The binder covers two neighboring surfaces of tRNA (cytidine(56)-2'-O)-methyltransferase from Methanococcus maripaludis: a helical patch and an exposed strand near the C terminus. A loop and the second helix of this 67-residue minibinder lie against the patch, while its third strand pairs with the target strand through backbone hydrogen bonds.

Target sequence: MTIEILRLGHRGERDKRISTHVALTSRALGAKKIIFTEEDKHVKESVERIVDSWGGDFKFEVVKSWRTYTKRFKDNGIVVHLTMYGENINKIMTEIREDISKTNKNLLLIIGAEKVPREAYDLADYNLSVGNQPHSEVAALAIFLDRLTEGKTLYSEYNDAKIKVTPSKSEKCVFVEKD

Starting binder: GEDDDDDLFPWEKEEKLFAEAIEIMDELERRTGSKDLEFSARGYNVRVIMLKNKKGKIVYKIRIRPQ

All structures and effects here come from comparing computed models, not from measurement. Names such as K172 refer to target residues unless marked as the binder's. Each round modifies the working design, the best variant so far.

Round 1 changes D to E at position 7, which grazes K16 and R17, along with F to Y at helix position 18 and I to W at strand position 62, both resting on V174. The thing to know about this trio is that it is predicted to weaken the interaction greatly. Both new rings reach V176, but binder Y44 loses its hydrogen bond to K172. Extra bulk around V174 may disturb the neighboring fit.

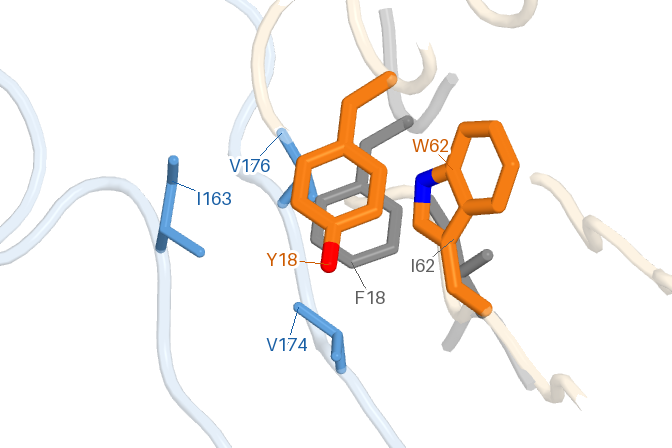
I to W at position 62 and F to Y at position 18, with old side chains gray, new ones orange, and target I163, V174 and V176 blue. These views use one predicted model apiece and draw its polar contacts as dashes; the text goes by what most predictions agree on, which may be fewer bonds.

Round 2 changes W to L at position 11, E to W at position 12 and I to R at position 62. The original residues respectively cover L24 and I50, form a salt bridge with R49, and touch V174. When these changes enter the working design, predicted binding declines sharply. The binder cannot be placed reliably, so its contacts are unknown. Removing a salt bridge and putting charge beside a valine are both plausible costs.

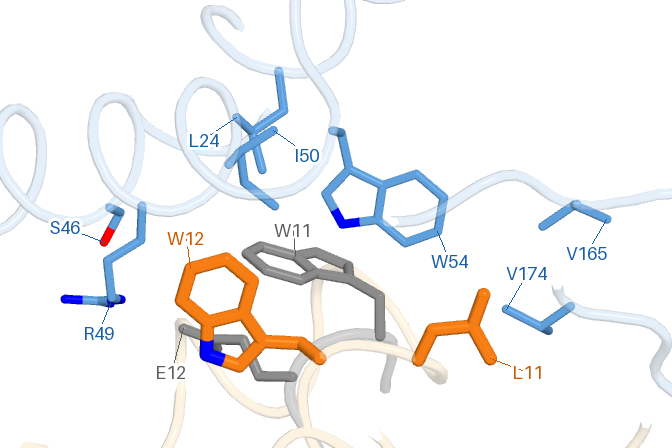
W to L at position 11 and E to W at position 12, near target L24, R49, I50 and W54.

Round 3 changes three strand residues: L to F at position 51, I to T at position 58 and I to A at position 64. The leucine only brushes F175, and the isoleucines lie against K178 and K172. This variant gains predicted affinity and becomes the working design. The new phenylalanine rests on F175, threonine keeps the K178 contacts, and alanine retains the backbone bond to K172. Ring against ring packing may help, though no change is tested alone.

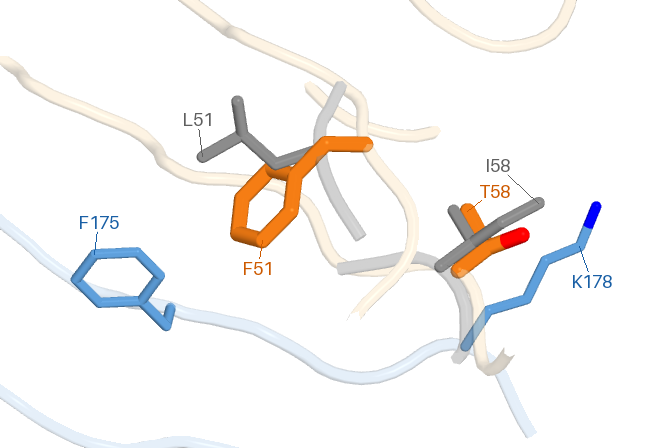
I to T at position 58 and L to F at position 51, with target F175 and K178.

Round 4 changes F to M at position 18, on V174, and A to K at position 64, backbone-bonded to K172. This pair is predicted to weaken the interaction and is set aside. Methionine touches I163 and V174, but binder I62 loses its side-chain contact with V174. The new lysine lies close to K172, where like charges probably repel.

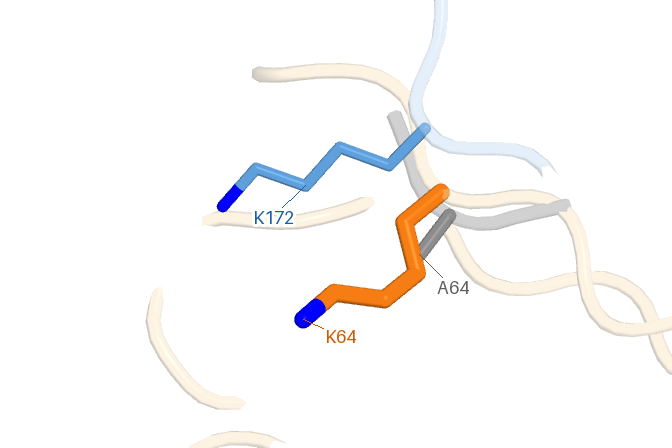
A to K at position 64, beside target K172.

Round 5 changes F to E at position 9, W to Y at position 11 and R to T at position 63. The loop phenylalanine touches R17, T20 and H21; the tryptophan spans T20, H21, L24 and I50; the arginine lies along E171 and C173. With these introduced, modelled binding holds about steady, and the working design stands. Glutamate pairs with R17 and hydrogen bonds to H21, tyrosine leaves T20 and H21 but bonds to R49, and threonine keeps both neighbors. Polar bonds may offset lost packing.

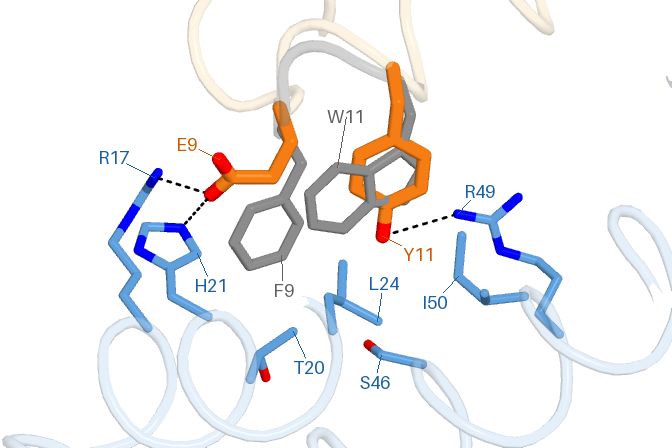
W to Y at position 11 and F to E at position 9, among target R17, H21, L24, R49 and I50.

Round 6 repeats W to Y at position 11 and R to T at position 63, adding K to R at position 57, which leans on E177. The variant roughly keeps its predicted affinity and is not adopted. Arginine forms a salt bridge with E177 and bonds to the K178 backbone, while tyrosine covers less of the patch than tryptophan. The effects may cancel.

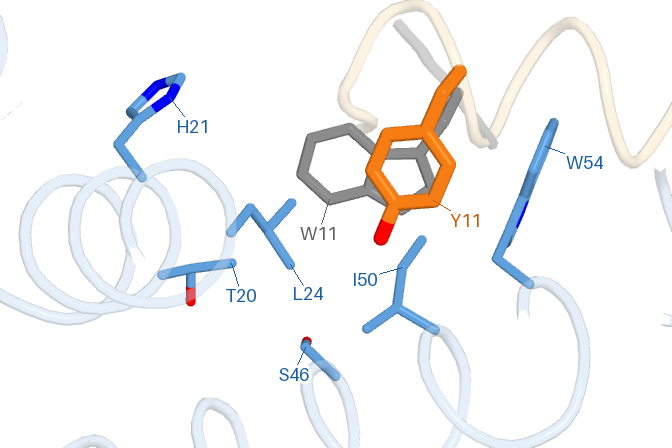
W to Y at position 11, near target T20, H21, L24 and I50.

Round 7 makes only K to R at position 57, beside E177, and R to T at position 63, beside E171 and C173. The thing to know about this pair is that it slightly strengthens the modelled interaction, so both carry forward. Arginine again bridges to E177, which also gains a hydrogen bond from binder N53. Comparison with round 6 suggests that tyrosine at position 11 carries a small cost there.

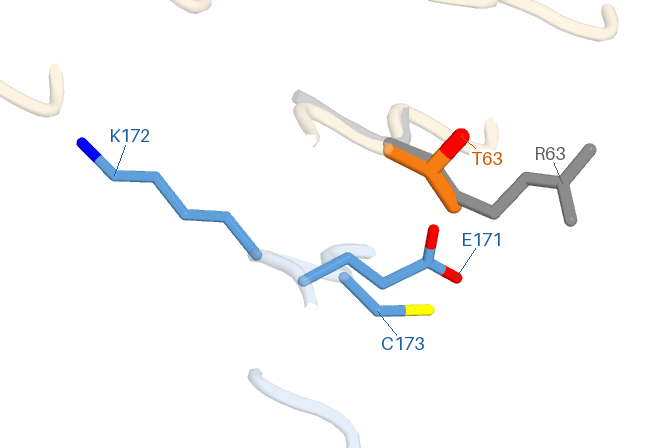
R to T at position 63, with target E171, K172 and C173.

Round 8 changes D to P at position 3, in the first helix, and K to E at loop position 54. Neither has a lasting target contact. When they are introduced, predicted binding holds about level, and neither is kept. Binder W11 slips from T20 and H21, but the new residues remain off the interface, which probably explains the indifference.

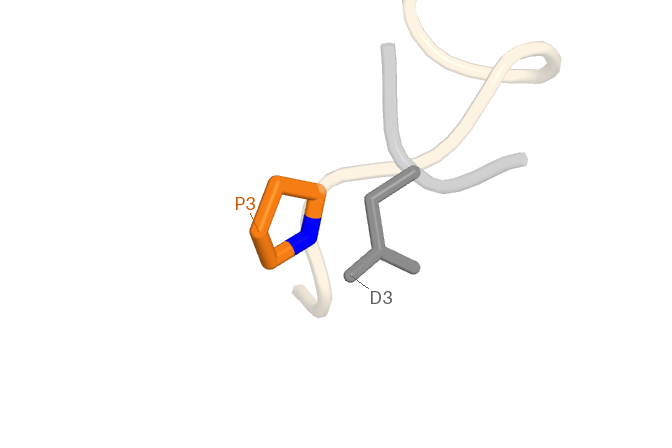
D to P at position 3, with no target residue near enough to draw.

Round 9 combines F to E at position 9 and W to Y at position 11, both on the helical patch, with K to E at the noncontacting position 54. This variant loses predicted affinity and is dropped. The polar bonds of round 5 return, while binder F18 and T58 stop packing against I163 and K178. The contacts do not clearly explain why a similar exchange fares worse here.

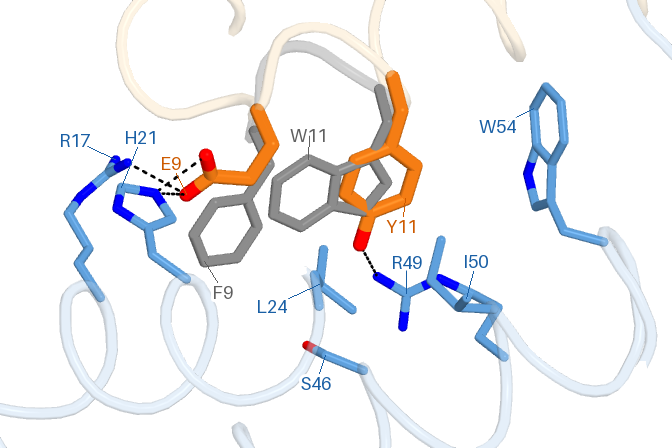
W to Y at position 11 and F to E at position 9, facing target R17, H21, L24 and R49.

Round 10 pairs W to Y at position 11, on the patch, with E to D at helix position 14, salt-bridged to K172. Together they are predicted to strengthen the interaction, and both join the working design. Aspartate keeps the bridge and also packs against K172, tyrosine holds L24 and I50, and binder F9 extends to L24. Since earlier tyrosine variants bring no gain, the shorter acid is the likelier contributor, though it is not isolated.

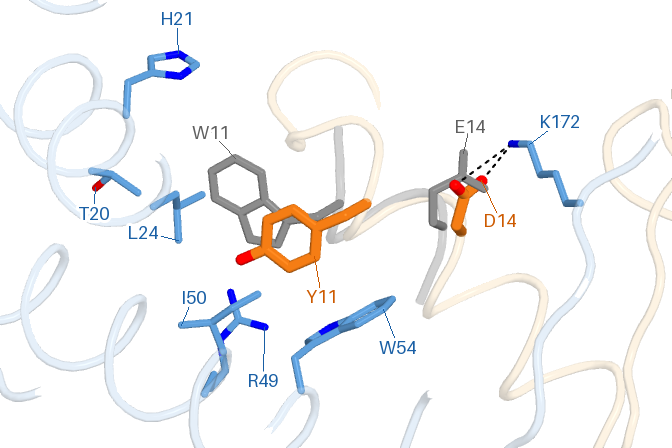
W to Y at position 11 and E to D at position 14, with target L24, I50 and K172.

Round 11 changes F to E at position 9 and Y to F at position 11, which share L24, and T to R at position 63, on E171 and C173. With all three in place, computed binding holds about steady, and the working design stays. Glutamate again engages R17 and H21, while the other positions keep their partners. The tyrosine hydroxyl appears dispensable.

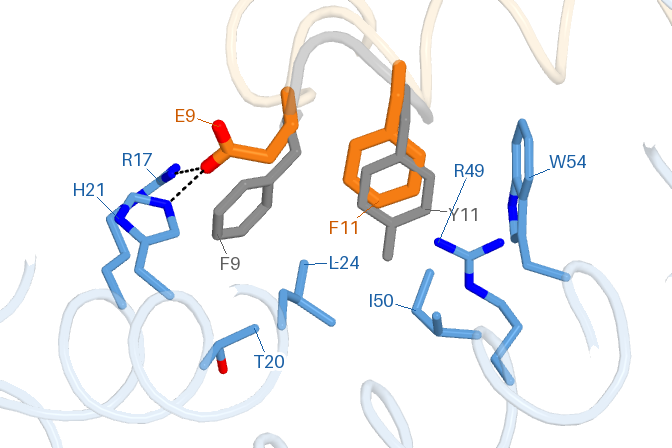
F to E at position 9 and Y to F at position 11, near target R17, H21, L24 and I50.

Round 12 changes Y to I at both position 11, on L24 and I50, and position 60, on K178. The variant loses predicted affinity and is discarded. Position 60 keeps that contact and its backbone bond to V176, but position 11 abandons L24 and I50 for W54. The smaller, branched side chain may be unable to fill the ring's place.

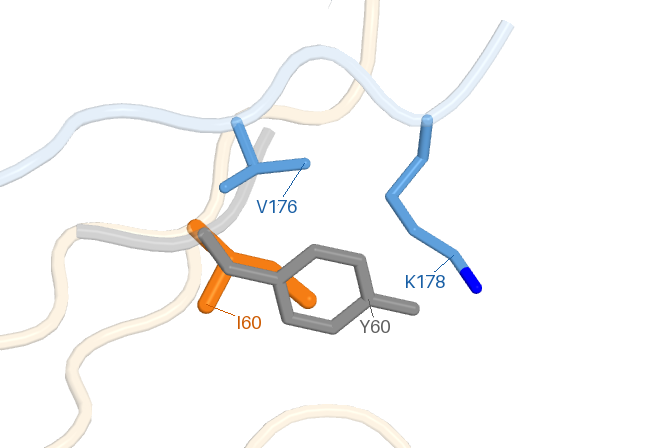
Y to I at position 60, with target V176 and K178.

Round 13 changes E to T at position 20, which has no consistent target partner, and T to K at position 63, on E171 and C173. The pair leaves the predicted interaction essentially alone and is not retained. The lysine and binder R65 both form salt bridges with E171. Such bridges may add little because water competes for the charges.

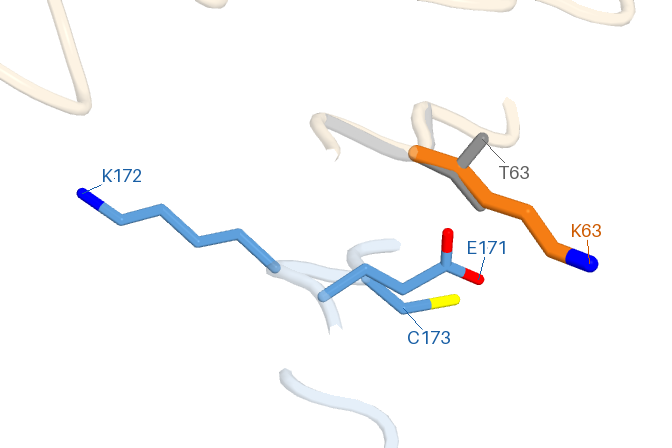
T to K at position 63, beside target E171, K172 and C173.

Round 14 changes F to E at position 9, which spans R17, T20, H21 and L24, and F to W at position 18, on V174. When these enter the working design, expected binding hardly moves, and neither is kept. Glutamate bonds to R17 and H21, and tryptophan touches K172 and V174. A larger ring seems tolerable here, hinting that position 62 may be the greater problem in round 1.

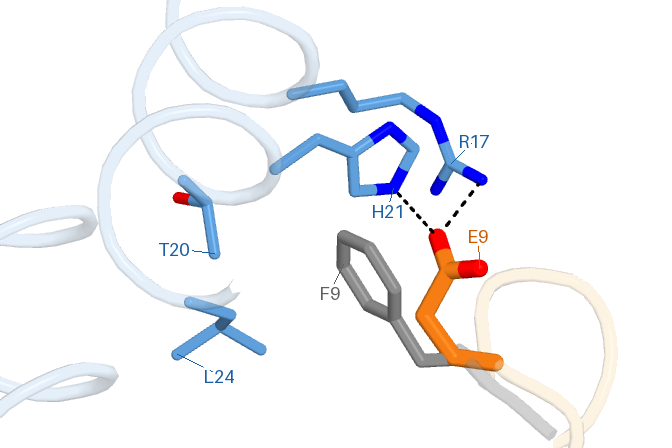
F to E at position 9, with target R17, T20, H21 and L24.

The best design carries the changes from rounds 3, 7 and 10, giving binder Y11, D14, F51, R57, T58, T63 and A64. Its interface is modelled with confidence, and its predicted binding is far better than that of the start.

Final binder: GEDDDDDLFPYEKDEKLFAEAIEIMDELERRTGSKDLEFSARGYNVRVIMFKNKKGRTVYKITARPQ

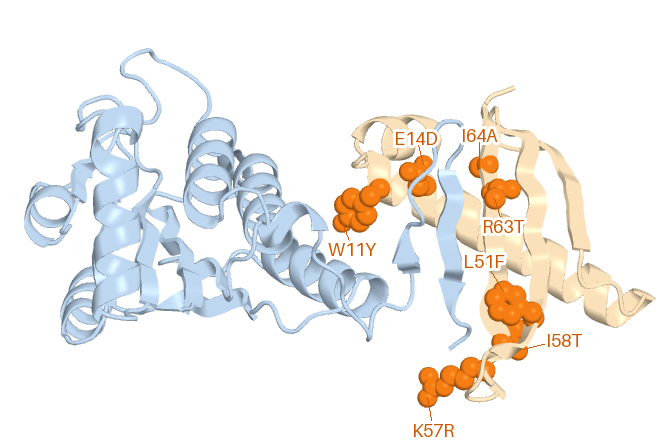
The whole final complex, with the target pale blue, the binder pale orange, and side chains that differ from the start as orange spheres.

The predictions favor a binder whose positions 58, 60, 62 and 64 pair by backbone with K178, V176, V174 and K172. Around that strand, they favor phenylalanine at position 51 against F175, arginine at 57 beside E177, and a short acid at 14 with a small residue at 64 near K172, although each arrives alongside other changes. V174 is suited by an aromatic ring at 18 and isoleucine at 62. On the helical patch, the favored designs keep an aromatic ring at 11 over L24 and I50, and glutamates at 12 and 15 for R49 and W54. Position 9 keeps phenylalanine but often tolerates glutamate, and position 63 accepts threonine, lysine or arginine. The choices to avoid, each seen only in combinations predicted to bind less well, are tryptophan or arginine at 62, an aliphatic residue at 11, and a positive charge at 64 beside K172.